The target is a bacterial DUF4258 domain-containing protein.

Target sequence: MGRRRIARLVKAGEYQMTRHAYDQMIARDIFIRQVEDAVVNGRVAGRWAERDGEKLAIIGERFNGDFIKVVVKDSEIPKVITVCYPYEEID

Starting nanobody, numbered sequentially along the chain: QLQLVESGGGLVQAGGSLRLSCTASGSASEFGWFRQGPGKEREFVAVILVASGRTYYVDSVKGRFTISRDNAKNTLYLQMNSLKSEDTAVYYCAAAQVIGEIFTQYWGKGTRVTVSS

Predicted starting complex, target first:
Amino acid sequence: MGRRRIARLVKAGEYQMTRHAYDQMIARDIFIRQVEDAVVNGRVAGRWAERDGEKLAIIGERFNGDFIKVVVKDSEIPKVITVCYPYEEID
Amino acid sequence: QLQLVESGGGLVQAGGSLRLSCTASGSASEFGWFRQGPGKEREFVAVILVASGRTYYVDSVKGRFTISRDNAKNTLYLQMNSLKSEDTAVYYCAAAQVIGEIFTQYWGKGTRVTVSS
Repeated sequence: MGRRRIARLVKAGEYQMTRHAYDQMIARDIFIRQVEDAVVNGRVAGRWAERDGEKLAIIGERFNGDFIKVVVKDSEIPKVITVCYPYEEID
Repeated sequence: QLQLVESGGGLVQAGGSLRLSCTASGSASEFGWFRQGPGKEREFVAVILVASGRTYYVDSVKGRFTISRDNAKNTLYLQMNSLKSEDTAVYYCAAAQVIGEIFTQYWGKGTRVTVSS
């Protein structure tokens, strides 16, 4: 498990997204490619352990200097659980 | 489940214009265009977010290409102006859905655009 594994799987389209994360994405005019780019190329800004794996908060640039924050669960199939702006609280 | 059918590709001279169409059999949260040029990976071209109407473009097509959608016809368009030889590619219509926790991206078969010569 790890950051590089998550990036590889997301780049290959092998990941899931919760309905919550999807709704957050839509509400913020963020589209799927921006989420994928953030996970693949972004900077890990936080991580914390869970009983069934790690959560990683990743900050990536959407374009024109704007940034987004994506929280992904490091499970057998990675799961995007949060999509928000960096200044927003995720828990 | 979601069917996407592109049309409008063809041969066009550099500096010319084409309009691509993509008819969708259902709804999605976003629709987009991707392209794959000779010997290249498939690349993002443009996306439209259905709820807000906001659009995004790869830098190389900004000011030349316009993505739009006719909700009544469930049809996505890509107006391509000032075409260059580097725009030669197979253009793919794409859509994304999330049902439950299952994210699915759908692709059309593609329509070929050849610029100049």

Every structure and binding outcome we discuss is computed rather than measured.

## Candidate 1

We begin by mutating the binder's phenylalanine 103 to tyrosine and threonine 104 to serine. The predicted interface is less stable than that of the starting design, which remains our running best. Neither settles into a reliable pose, so contacts cannot tell us why.

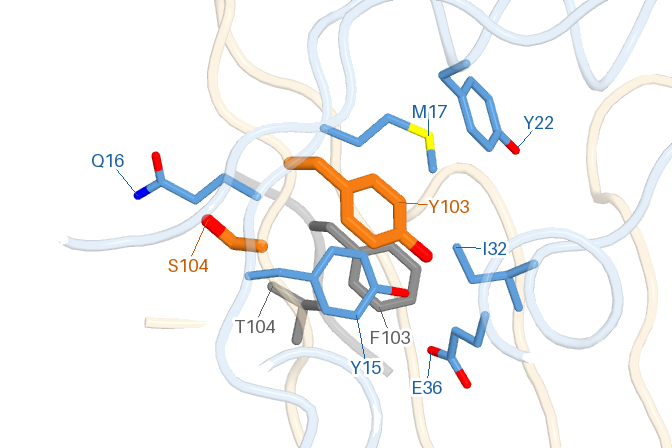
Phenylalanine 103 to tyrosine and threonine 104 to serine, with old side chains gray, new ones orange, and target residues including Tyr22 and Ile32 blue. In every panel, a dashed line is a polar contact in that particular model; only those that persist from model to model count as bonds in the text.

## Candidate 2

Next come valine 98 to isoleucine and glutamate 101 to arginine. This candidate is predicted to bind more weakly than the running best. Again, its placement is too uncertain to interpret.

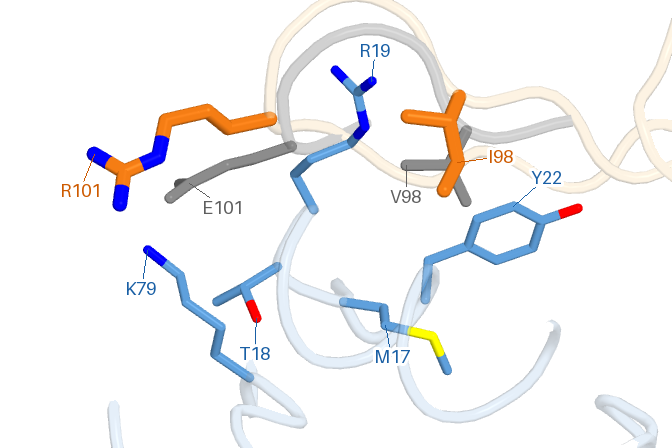
Valine 98 to isoleucine and glutamate 101 to arginine, with target Met17, Arg19 and Lys79.

## Candidate 3

Changing tyrosine 56 to arginine and phenylalanine 103 to arginine reduces predicted binding. The binder gains positive charge but still has no dependable pose to examine, and we keep the starting design.

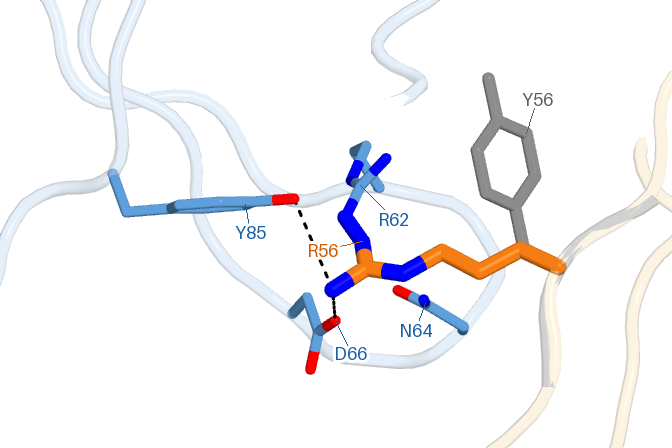
Tyrosine 56 to arginine, with target Arg62, Asn64 and Asp66, the old binder overlaid on the new pose.

## Candidate 4

With leucine 49 to arginine and valine 98 to leucine, predicted binding improves greatly, and both mutations carry forward.

Now we have a defined interface. The binder's Arg49 lies against target Ile26 and Phe31, forms a salt bridge with Asp29, and hydrogen-bonds to the Ile30 backbone. Its hydrocarbon stem and charged tip seem to suit this mixed surface. The binder's Leu98 nestles against target Met17, Arg19 and Tyr22, while its backbone hydrogen-bonds to Arg19. The mutations arrive together, so we cannot divide the credit.

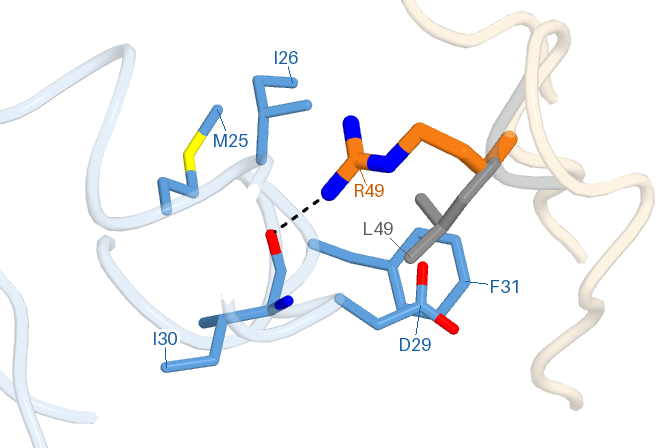
Leucine 49 to arginine, with target Ile26, Asp29, Ile30 and Phe31.

## Candidate 5

Phenylalanine 103 to tyrosine is expected to make the binder far inferior to the running best. The phenylalanine rests against target Tyr22 and Ile32; with tyrosine, the pose becomes uncertain. The only addition is a hydroxyl, which suggests that this hydrophobic patch tolerates the extra polarity or length poorly.

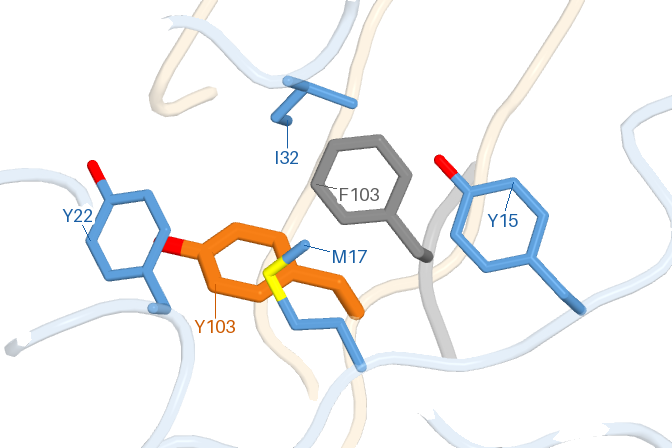
Phenylalanine 103 to tyrosine, with target Tyr15, Met17, Tyr22 and Ile32.

## Candidate 6

After tyrosine 56 to arginine and leucine 98 to alanine, the modelled interface is less stable. The binder's Tyr56 touches target Phe31 and Gln34. Arginine keeps Phe31 and pairs with target Asp29, but sits near the like charge of target Arg62.

Alanine, meanwhile, gives up leucine's hold on target Met17, Arg19 and Tyr22. Binder Ser29 also loses its hydrogen bond to target Tyr22, and binder Glu101 its packing with target Lys79. Repulsion, lost packing or both could be responsible.

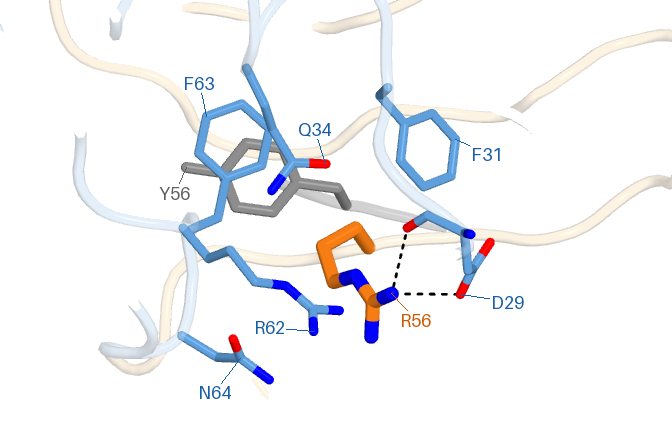
Tyrosine 56 to arginine, with target Asp29, Phe31 and Arg62.

## Candidate 7

Now take glutamate 30 to methionine. This candidate is predicted to bind far more weakly than the running best. The glutamate lies along target Phe31 and Ile32 and hydrogen-bonds to the Ile32 backbone; with methionine, no reliable pose emerges. Methionine is a poor hydrogen-bond acceptor, so we may have removed an anchor.

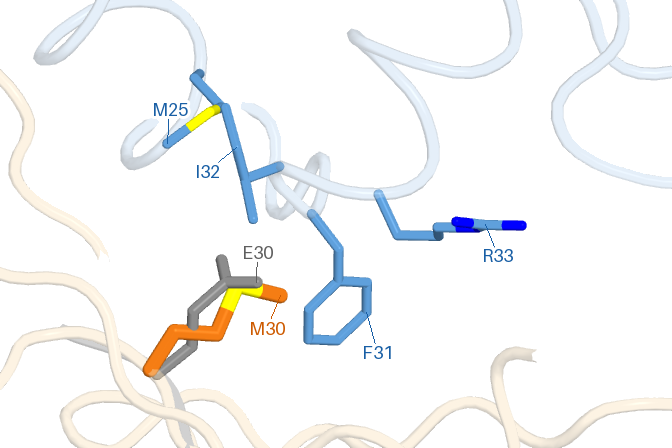
Glutamate 30 to methionine, overlaid on the earlier pose, with target Phe31, Ile32 and Arg33.

## Candidate 8

The effect of arginine 49 to serine is to reduce predicted binding. Serine still touches target Phe31, but is apparently too short to keep the Ile26 packing, the Asp29 salt bridge or the Ile30 hydrogen bond. Farther away, binder Leu98 and Glu101 lose their packing against target Arg19 and Lys79, respectively.

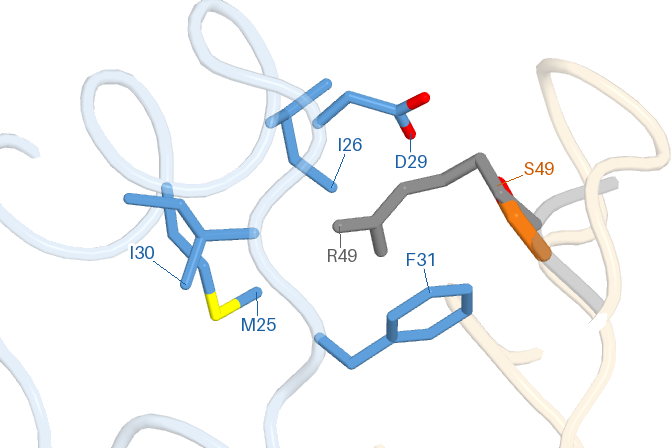
Arginine 49 to serine, with target Ile26, Asp29 and Phe31.

## Candidate 9

With glutamate 30 to isoleucine and phenylalanine 103 to arginine, computed binding weakens sharply, and the pose is no longer clear. Isoleucine cannot make glutamate's hydrogen bond to target Ile32, and arginine puts a charge where phenylalanine meets target Tyr22 and Ile32. Either could explain the loss.

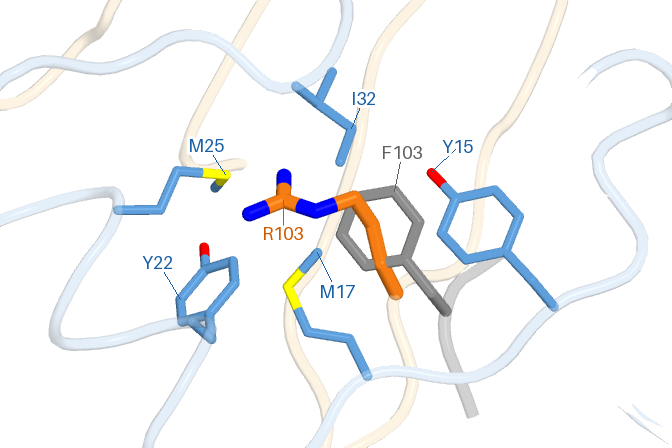
Phenylalanine 103 to arginine, overlaid on the earlier pose, with target Met17, Tyr22 and Ile32.

## Candidate 10

Glutamate 30 to glutamine and arginine 54 to lysine leave the binder far below the running best in predicted binding, with no settled pose. Both look conservative. Yet glutamine lacks the charge that may strengthen the hydrogen bond to target Ile32, and lysine may not reproduce arginine's packing and salt bridge with target Asp29. We cannot separate these effects.

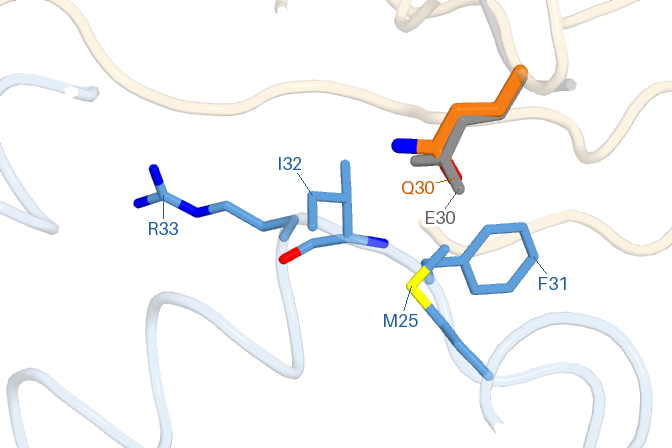
Glutamate 30 to glutamine, overlaid on the earlier pose, with target Phe31, Ile32 and Arg33.

## Candidate 11

After isoleucine 48 to valine and phenylalanine 103 to leucine, the modelled interface is about as stable as before, so the running best stays. Binder Ile48 only grazes target Phe31, and valine makes no lasting contact. Binder Leu103 keeps target Ile32 and trades Tyr22 for Met17, suggesting that a ring is dispensable here. Elsewhere, binder Leu98 and Glu101 lose packing with target Met17, and Glu101 with target Lys79.

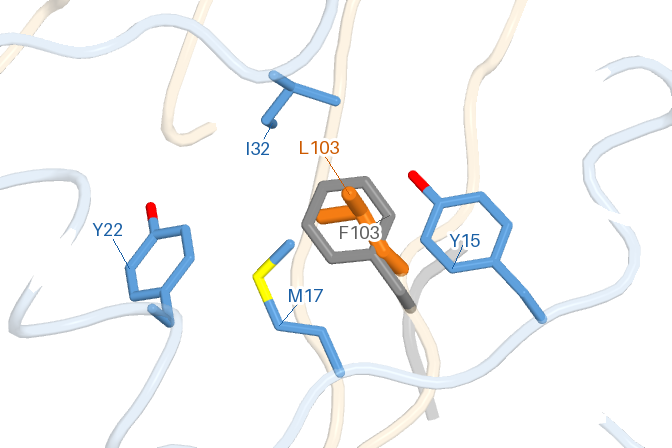
Phenylalanine 103 to leucine, with target Met17, Tyr22 and Ile32.

## Candidate 12

Consider phenylalanine 103 to isoleucine. This candidate is predicted to bind more strongly and becomes the running best. Where the ring meets target Tyr22 and Ile32, isoleucine fits against Tyr15, Met17 and Ile32.

Binder Ala96 and Trp107 now reach target Ile32 and Arg33, respectively, although binder Glu101 loses its packing with target Lys79. Isoleucine's compact shape, branched near the backbone, may let the surfaces sit together better.

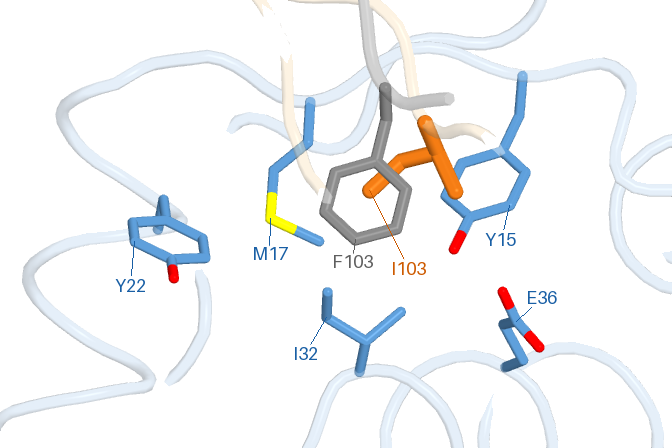
Phenylalanine 103 to isoleucine, with target Tyr15, Met17 and Ile32.

## Candidate 13

Changing arginine 54 to serine and isoleucine 99 to valine improves predicted binding, and we keep both. Serine replaces arginine's packing and salt bridge at target Asp29 with a hydrogen bond. Neither residue at binder position 99 touches the target consistently.

Binder Tyr56 trades packing on target Phe63 for contact with Arg62 and a hydrogen bond to Asn64. Binder Glu30 gains a hydrogen bond to the target's Arg33 backbone, while binder Ser29 loses its bond to target Tyr22. These exchanges do not clearly explain the gain.

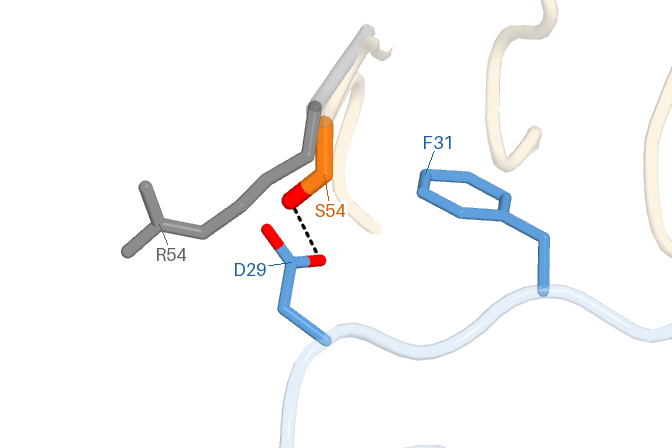
Arginine 54 to serine, with target Asp29 and Phe31.

## Candidate 14

With arginine 49 to methionine and glutamine 105 to lysine, computed binding improves, giving us a new running best. Methionine gives up arginine's salt bridge and hydrogen bond but lies across target Ile26, Asp29 and Phe31. Binder Gln105 touches target Gly13, Arg33 and Glu36, hydrogen-bonding to the last; lysine instead forms a salt bridge with Glu36. Either mutation could drive the gain.

Elsewhere, binder Ser29 regains target Tyr22 and binder Phe44 meets target Arg33, while the contacts just acquired by binder Glu30 and Tyr56 disappear.

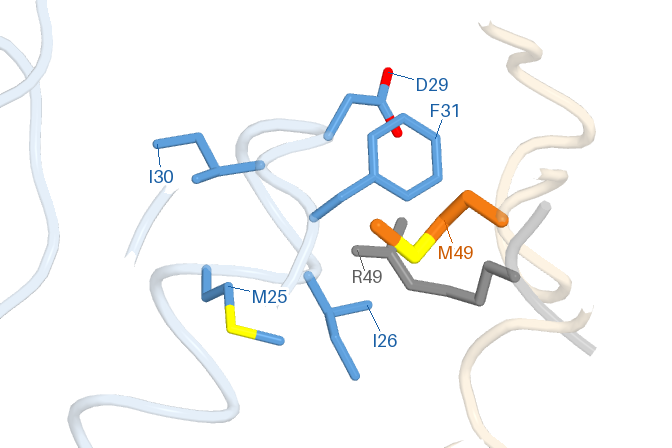
Arginine 49 to methionine, with target Ile26, Asp29 and Phe31.

## Candidate 15

Methionine 49 to leucine and lysine 105 to asparagine are expected to make the binder inferior to the running best. Leucine retains target Asp29 and Phe31 but misses Ile26. Neutral asparagine loses the salt bridge to target Glu36 and finds no steady partner. Shorter reach plausibly matters at both positions.

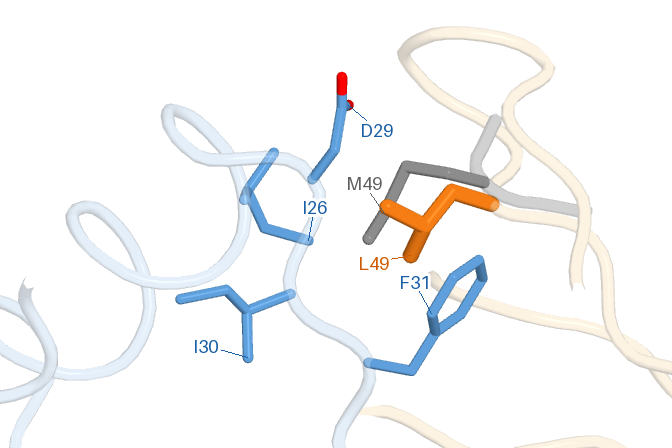
Methionine 49 to leucine, with target Ile26, Asp29 and Phe31.

## Candidate 16

After glutamate 30 to tyrosine and serine 52 to lysine, the predicted interface is far less stable. Tyrosine touches target Ile32 but loses the backbone hydrogen bond and the Phe31 contact. Lysine replaces serine's hydrogen bond to target Asp29 with a salt bridge, and also touches target Ile26 and bonds to its backbone.

The pose shifts, creating contacts with target Arg19, Ile32 and Arg33. However, binder Ser29 loses its bond to target Tyr22, and binder Met49 and Ser54 lose interactions with target Asp29. The new contacts apparently cannot make up for the old arrangement.

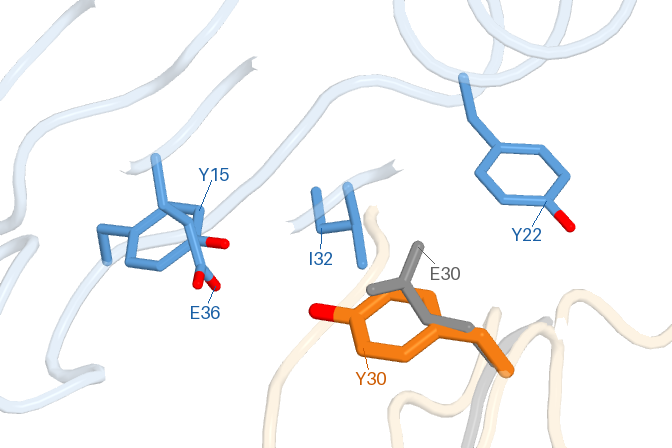
Glutamate 30 to tyrosine, with target Tyr22 and Ile32, the old binder overlaid on the new pose.

## What the predictions favor

The best design overall is candidate 14: QLQLVESGGGLVQAGGSLRLSCTASGSASEFGWFRQGPGKEREFVAVIMVASGSTYYVDSVKGRFTISRDNAKNTLYLQMNSLKSEDTAVYYCAAAQLVGEIITKYWGKGTRVTVSS

It carries leucine 49 to methionine, arginine 54 to serine, valine 98 to leucine, isoleucine 99 to valine, phenylalanine 103 to isoleucine and glutamine 105 to lysine. Its interface is confidently modelled, and its predicted binding is far better than the starting design's.

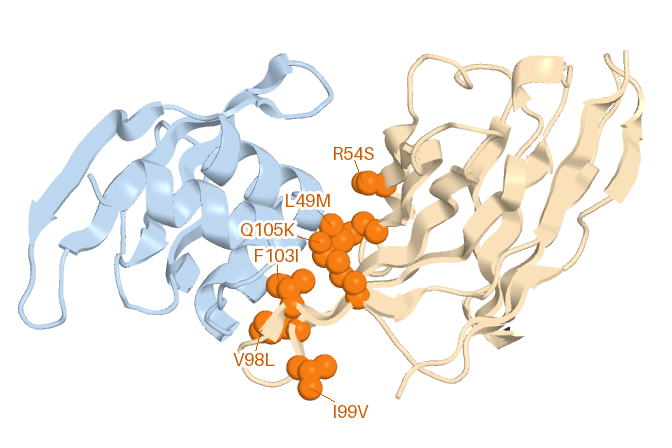
The final complex, with the target pale blue, the binder pale orange, and side chains that differ from the start as orange spheres.

So what does this target want? The predictions favor hydrophobic side chains on the patch around its Met17 and Tyr22: leucine at binder position 98 and isoleucine at 103. They favor glutamate at binder position 30, bonded to the target's Ile32 backbone, and a long, flexible residue at 49 that spans target Ile26 and Phe31.

Around this core, the favored design pairs binder Ser52 and Ser54 with target Asp29, binder Lys105 with target Glu36, and binder Glu101 with target Met17 and Lys79. Binder Ser29 and Tyr56 hydrogen-bond to target Tyr22 and the Phe63 backbone, respectively.

In the binder, the predictions argue against replacing Glu30, putting tyrosine at 103 or shortening position 49. Less directly, since these come only in paired mutations, they also disfavor arginine at 56 or 103, alanine at 98 and asparagine at 105.